The target is a putative Fis-like DNA-binding protein from Gammaproteobacteria.

Target sequence: MSLDKSKQPLCHQVTQALENYFAQLDGQEVVDLHALVISEVEKPLFEAVLNHTKSNQSKAAKMLGLSRGTLRKKLASYNLDI

Starting binder sequence: SPNKRAILTFQLTMSTLLMALKGDKELMEEAAEAGLRFFREKNPGITEEQFQQAKDFADNLIEQQ

Predicted structure:
């Protein structure tokens, strides 16, 4: 079964997911949304890029547009520098 | 429910992650695999049905691209 590609671009999916997130919290307070999104996106991104580059941190930093020092600090903060 | 909040958070962050990787299906698949692993590790109370829901969501996003 083919999906309807004309109605489901990724940018719309992100907007819809955010609206669903707010709607289904049912009045619960939302705090630290920026930190939540950034950390929850960066961890799997860094993992995938490290896997893709076979743990070559220089290549990974180049792909991510980060300095090696910045990448190393972020990996340490996520416990991914092992 | 903490499981419901975890699934909503996953759907938001997975959508954002895969949007950032649009155009590179192999990297999208690697990122989704990592994201699903972190999701399960962070939420050990997630049922197998709920995990499959999260996996289907990510797979569907990738296949739409």

All structures and binding outcomes here are computed predictions, not laboratory measurements.

## Candidate 1: M19Q

Q: Does M19Q weaken the interaction between the starting binder and the target?

A: No, the predicted interaction is essentially unaffected. In binder helix 1, M19 packs against target L10, C11 and V14. Glutamine keeps the first two and adds a hydrogen bond to the target C11 backbone, while binder L12 loses target A17. The new bond may offset the lost packing. The starting design remains the current lead.

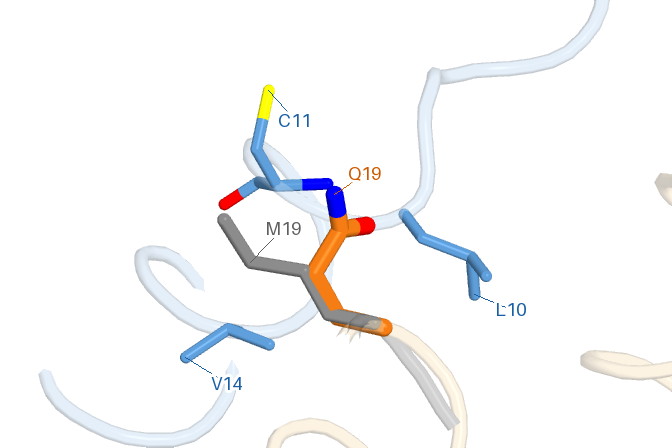
M19Q is shown with the old side chain in gray, the new one in orange, and target L10, C11 and V14 in blue. In every panel, a dashed line is a polar contact in that particular model; the text follows the consensus of the predictions, so the two can differ.

## Candidate 2: L21W

Q: Does L21W improve binding, or is it a liability?

A: It's a predicted liability. Binder L21, in helix 1, rests against target L45, a simple hydrophobic pairing. Tryptophan cannot be placed with confidence, so its contacts are unknown, but its broad, rigid rings may fit this spot poorly. The mutation is dropped.

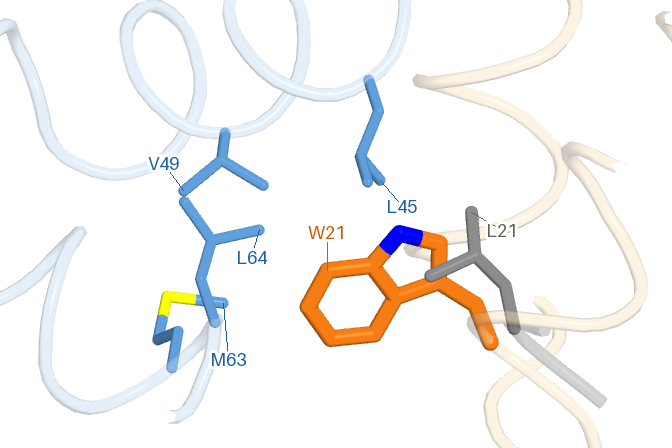
L21W is shown with target L45, V49, M63 and L64.

## Candidate 3: T13P

Q: Were the binder to carry T13P, how would it fare relative to the current lead?

A: Likely on par. In helix 1, threonine contacts target E40, and proline reaches L36 and V41 as well. However, binder R5, S15 and M19 lose packing against target L25, V14 and C11, respectively. Proline tends to distort helices, which could cancel its local gain. The current lead stands.

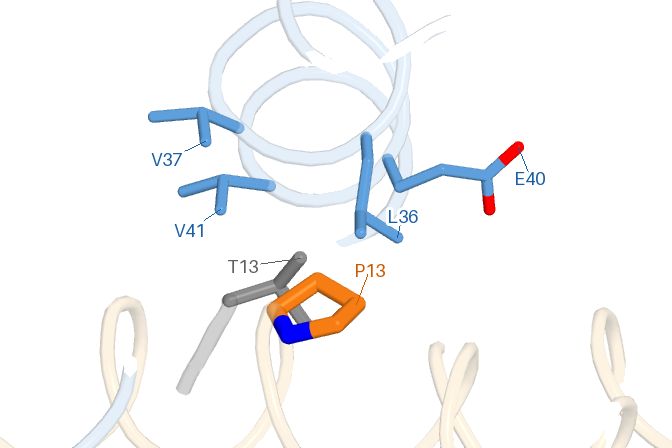
T13P is shown with target L36, V37, E40 and V41.

## Candidate 4: K22P

Q: How would you describe the impact of K22P on binding?

A: Negligible, the prediction suggests. Binder K22, in the loop after helix 1, lies against target L10, whereas proline makes no consistent contact with the target. The lysine's packing therefore seems to contribute little. The mutation is not kept.

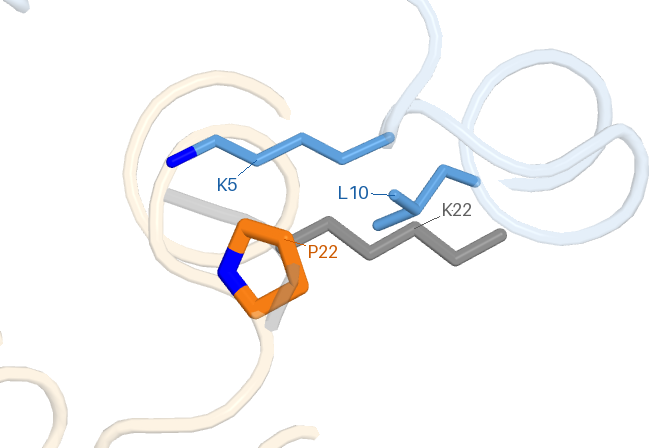
K22P is shown with target K5 and L10.

## Candidate 5: T9L

Q: Is binding impaired by T9L?

A: Not at all; it's predicted to be enhanced. In helix 1, threonine packs against target L36, while leucine spans both L36 and Y21. A longer, nonpolar side chain plausibly suits this aliphatic and aromatic surface. Elsewhere, binder T13 gains target V37, and binder L61 loses target Q13. The T9L design becomes the current lead.

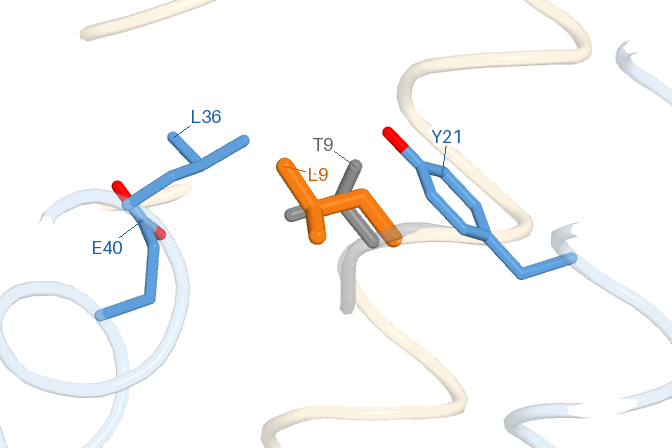
T9L is shown with target Y21, L36 and E40.

## Candidate 6: M19F/L27W/Q64H

Q: Does M19F/L27W/Q64H weaken the interaction?

A: Yes, it greatly weakens the predicted interaction. In the current lead, binder M19 covers target L10, C11 and V14, binder L27 in helix 2 meets target A48 and H52, and binder Q64 in helix 3 grazes target Q13. None of the replacements has a reliable modelled position. The added rings may crowd the interface, but no single mutation can be blamed. All are discarded.

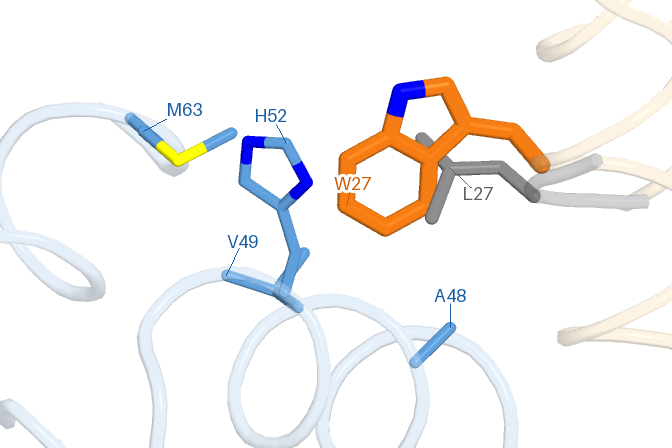
L27W is shown with target A48, V49, H52 and M63.

## Candidate 7: L17Y

Q: Does L17Y improve binding, or is it a liability?

A: It's a severe liability in the prediction. Binder L17, in helix 1, sits against a nonpolar patch formed by target V41, P44 and L45. Where tyrosine would lie is uncertain, but its larger ring and polar hydroxyl are probably hard to bury there. Leucine stays.

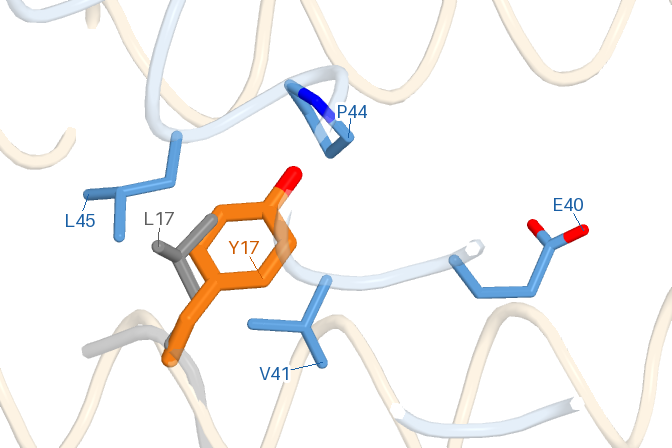
L17Y is shown with target E40, V41, P44 and L45.

## Candidate 8: Q65F

Q: Were the binder to carry Q65F, how would it fare against the target?

A: Likely worse than the current lead. At the binder's C-terminus, glutamine and phenylalanine both contact target L10, so the contacts do not explain the decline. Offering a target leucine a more hydrophobic neighbour does not guarantee a gain. Glutamine is retained.

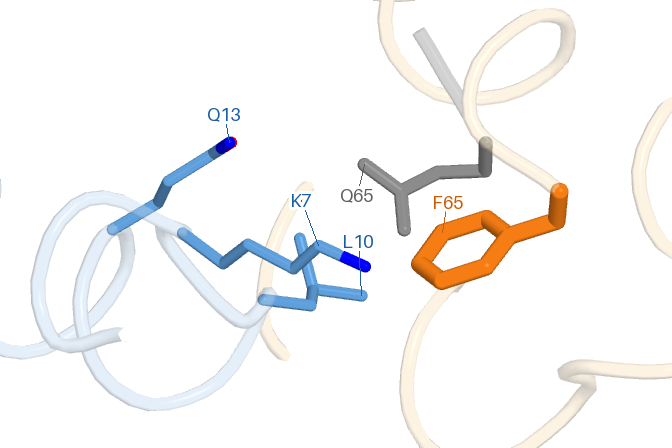
Q65F is shown with target K7, L10 and Q13.

## Candidate 9: F57Y

Q: How would you describe the impact of F57Y on binding?

A: Positive, according to the prediction. Binder F57, in helix 3, has no stable contact with the target. Tyrosine brushes target Q13 and A17, and binder L61 regains its packing against Q13. The hydroxyl may suit this partly polar edge and help the helix settle, though such light contacts are thin evidence. F57Y joins T9L in the current lead.

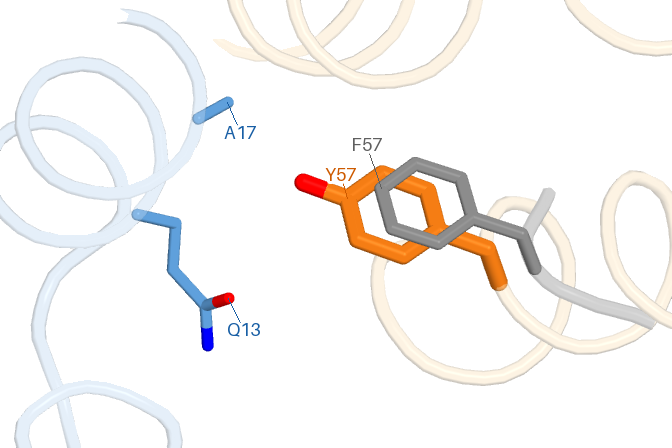
F57Y is shown with target Q13 and A17.

## Candidate 10: L8A/S15A/A34K

Q: Is binding impaired by L8A/S15A/A34K?

A: No, predicted binding is enhanced. In helix 1, binder A8 keeps the leucine's contacts with target N20, Y21 and Q24, and binder A15 adds target Q13 to the serine's contact with V14. In helix 2, binder K34 reaches target A48 as well as the P44 and E47 that alanine meets. Binder R5 also gains packing against target Y21, while binder K4 loosens from target Q24.

Alanine favors helices, and lysine offers a long stem and a positive charge near a target glutamate. Either effect could help, but the contributions are not separated here. All three mutations enter the current lead.

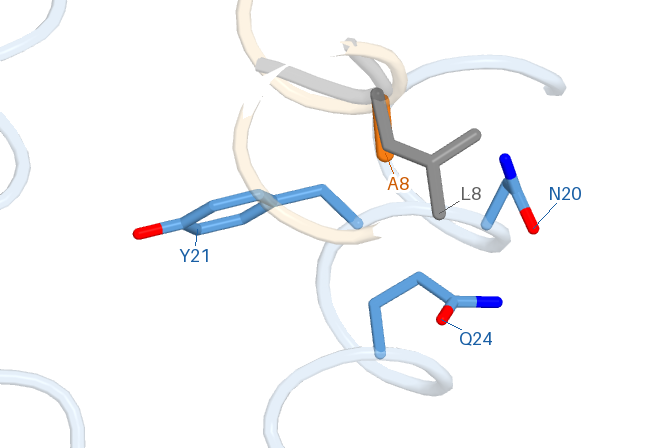
L8A is shown with target N20, Y21 and Q24.

## Candidate 11: K4L/R37Y/K42H

Q: Does K4L/R37Y/K42H weaken the interaction?

A: Yes, the modelled interaction is weaker. Binder position 4, in helix 1, only skims target Q24 with either side chain. In helix 2, binder R37 and K42 form salt bridges with target E47 and E40, respectively. Tyrosine finds no lasting contact, and histidine merely grazes target E40 and K43. Losing both charge pairs is a plausible cause, though neither is tested alone. The set is rejected.

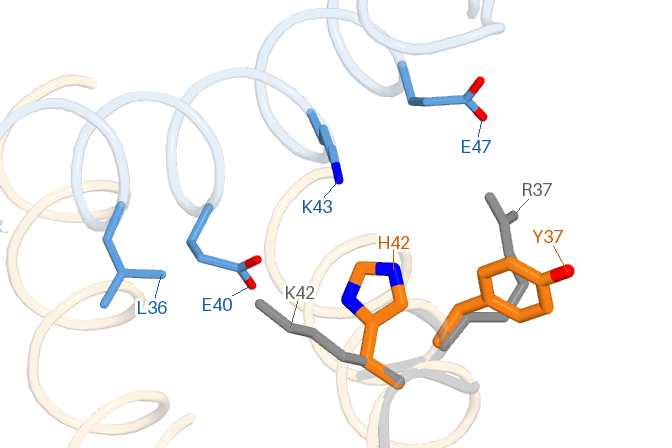
K42H and R37Y are shown with target L36, E40, K43 and E47.

## Candidate 12: A31G

Q: Does A31G improve binding, or is it a liability?

A: Neither; it's predicted to be neutral. Alanine and glycine at this helix 2 position both make only glancing contact with target P44 and A48, so the methyl group appears dispensable. The current lead is unchanged.

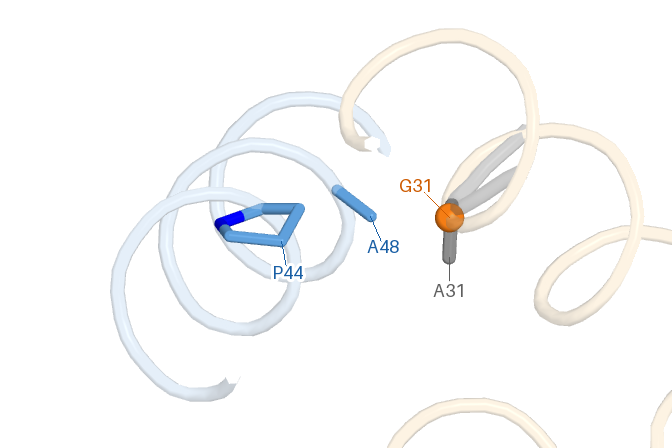
A31G is shown with target P44 and A48.

## Candidate 13: K22I/A31G/R37A

Q: Were the binder to carry K22I/A31G/R37A, how would it compare with the current lead?

A: Likely about level. Isoleucine in the binder loop keeps the lysine's contact with target L10, and binder position 31 still brushes target P44 and A48. R37A removes the salt bridge to target E47, but another forms between binder E41 and target K43, and binder F38 trades target E47 for E40. The original bridge may be dispensable, or these shifts may compensate. None of the mutations is adopted.

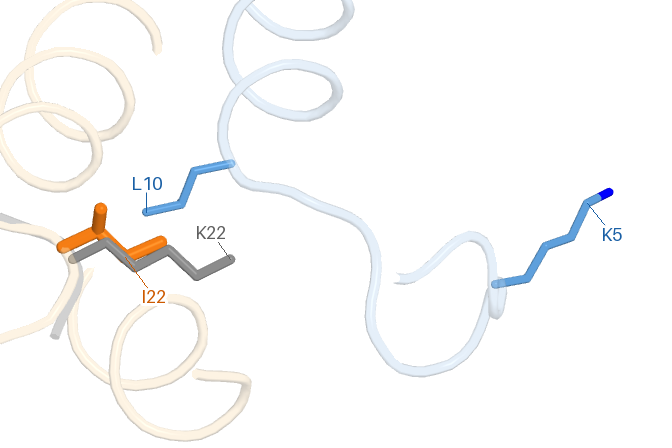
K22I is shown with target K5 and L10.

## Candidate 14: Q11E/T13A/K34A

Q: How would you describe the impact of Q11E/T13A/K34A on binding?

A: It is expected to be negative. In helix 1, binder position 11 stays in faint contact with target A17 and N20, while T13A keeps target E40 but gives up V37 and V41. In helix 2, K34A loses target A48. Packing against target E40 is also gained by binder L9 and lost by binder K42. The alanines may leave nonpolar surface uncovered, although the changes in charge could matter too. The current lead holds.

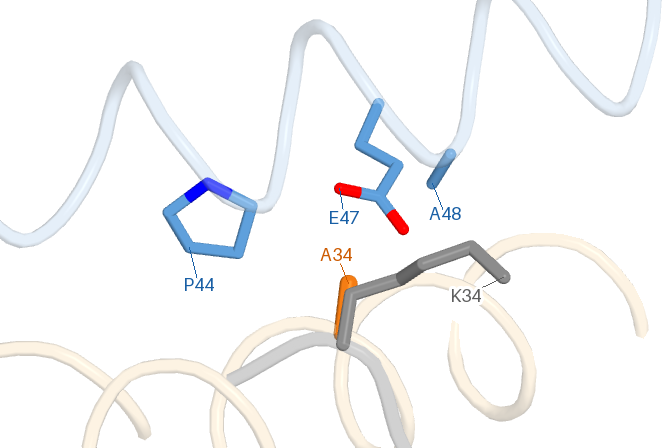
K34A is shown with target P44, E47 and A48.

## Candidate 15: L21Y

Q: Is binding impaired by L21Y?

A: Yes, predicted binding is badly impaired. Tyrosine keeps the leucine's packing against target L45 and adds a hydrogen bond to its backbone. Yet binder K22 and L61 both lose target L10, and binder L27 loses target A48. Accommodating the ring on helix 1 may shift the binder at a cost the new bond cannot repay. As with L21W, an aromatic shape seems a poor fit, and leucine stays.

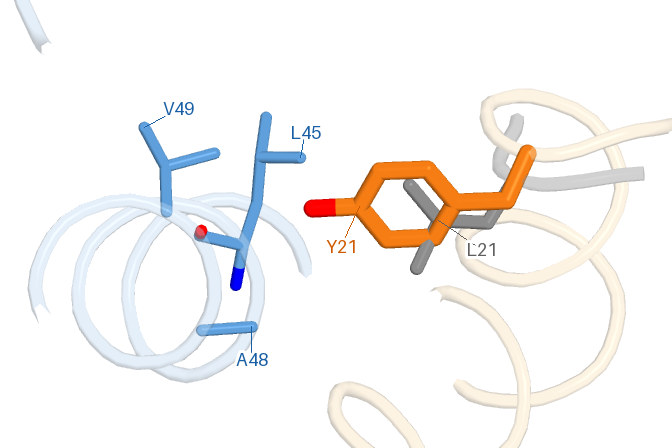
L21Y is shown with target L45, A48 and V49.

## Candidate 16: F38E

Q: Does F38E weaken the interaction?

A: Yes, it weakens the computed interaction. Binder F38, in helix 2, lies across target K43, P44 and E47. Glutamate keeps only K43, forming a salt bridge with it, and binder K42 loses its packing against target E40. The new charge pair apparently cannot replace the ring's broad coverage. The mutation is dropped.

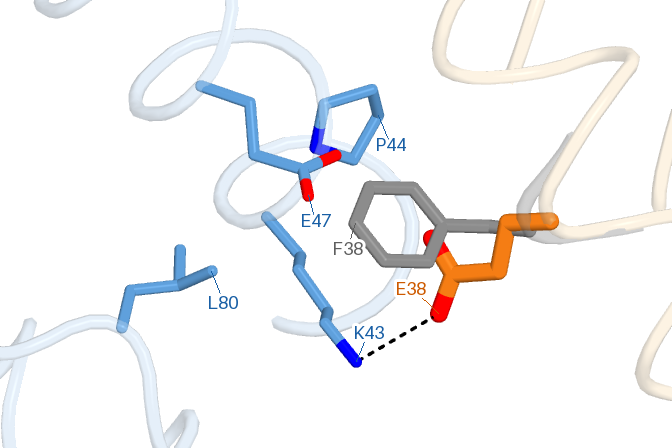
F38E is shown with target K43, P44, E47 and L80.

## Candidate 17: G35A/K42R/Q65N

Q: Does G35A/K42R/Q65N improve binding, or is it a liability?

A: It's predicted to be a liability. Locally, G35A firms up a light helix 2 contact with target P44, K42R preserves the salt bridge to target E40 without the lysine's packing, and Q65N keeps target L10. Farther away, binder A8, T13 and F38 lose target Q24, V37 and E47, respectively, while binder K4 gains target Q24. These scattered losses suggest a shift in fit that cannot be traced to one mutation. The set is not kept.

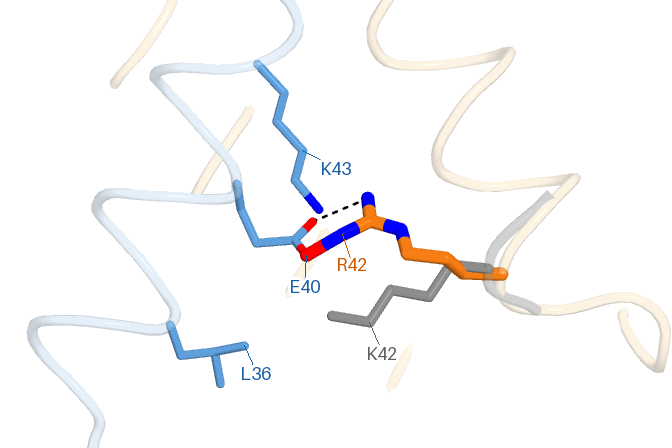
K42R is shown with target L36, E40 and K43.

## Candidate 18: T13Y

Q: Were the binder to carry T13Y, how would it fare against the target?

A: Likely far worse than the current lead. Binder T13 nestles against target V37, E40 and V41, but tyrosine retains only E40. Binder A8 also loses target N20 and Q24, and binder F38 loses target E47. Since the compact proline is tolerated in the starting design, this helix 1 site probably lacks room for a large aromatic ring. Threonine stays.

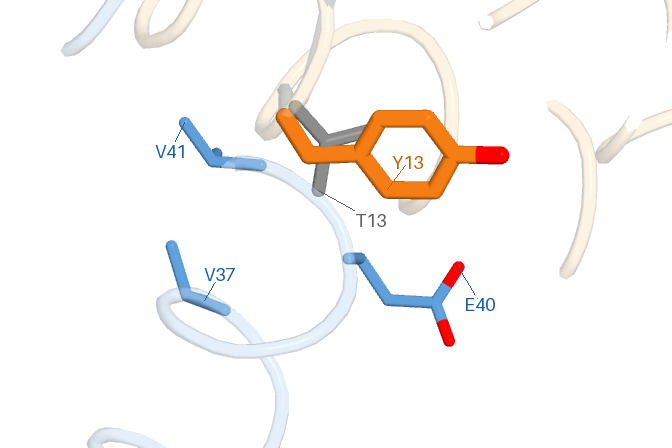
T13Y is shown with target V37, E40 and V41.

## The resulting design

The best design overall is candidate 10, which carries L8A/T9L/S15A/A34K/F57Y. It is predicted to bind far better than the starting design, and its interface is modelled with confidence.

Final binder sequence: SPNKRAIALFQLTMATLLMALKGDKELMEEAAEKGLRFFREKNPGITEEQFQQAKDYADNLIEQQ

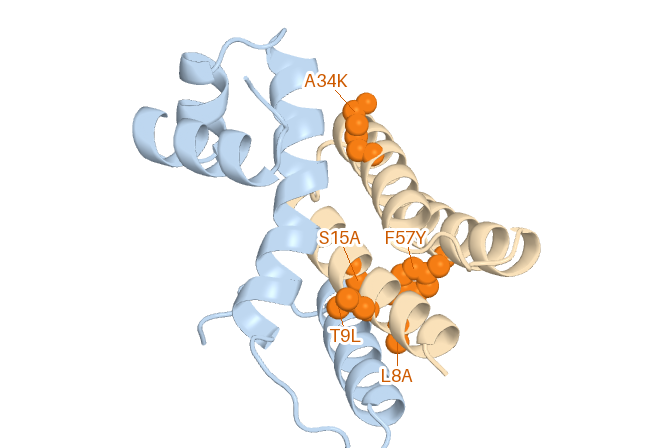
The whole final complex is shown with the target in pale blue, the binder in pale orange, and the side chains that differ from the start as orange spheres.

## What this target wants

The predictions favor closely fitted, mostly nonpolar side chains along binder helix 1. Leucine suits position 9 against target Y21 and L36, position 17 against target V41, P44 and L45, and position 21 against target L45. Binder position 13 appears to need a compact residue that still reaches target V41. Binder M19 covers target L10, C11 and V14, but glutamine is tolerated there.

On helix 2, the predictions favor phenylalanine at position 38, across target K43, P44 and E47. Binder K42 and R37 pair with target E40 and E47, although R37 can be lost without penalty in one combination. Binder A8, A15 and K34 are favored as a group. On helix 3, tyrosine is preferred to phenylalanine at position 57, beside target Q13 and A17. Binder positions 22 and 31 tolerate the substitutions tried.

The predictions argue against aromatic replacements at binder positions 13, 17, 21 and 65, and against glutamate at 38. More tentatively, they disfavor adding rings at 19, 27 and 64 together, or removing both helix 2 salt bridges at once. A new hydrogen bond or salt bridge is not expected to help when it costs substantial packing.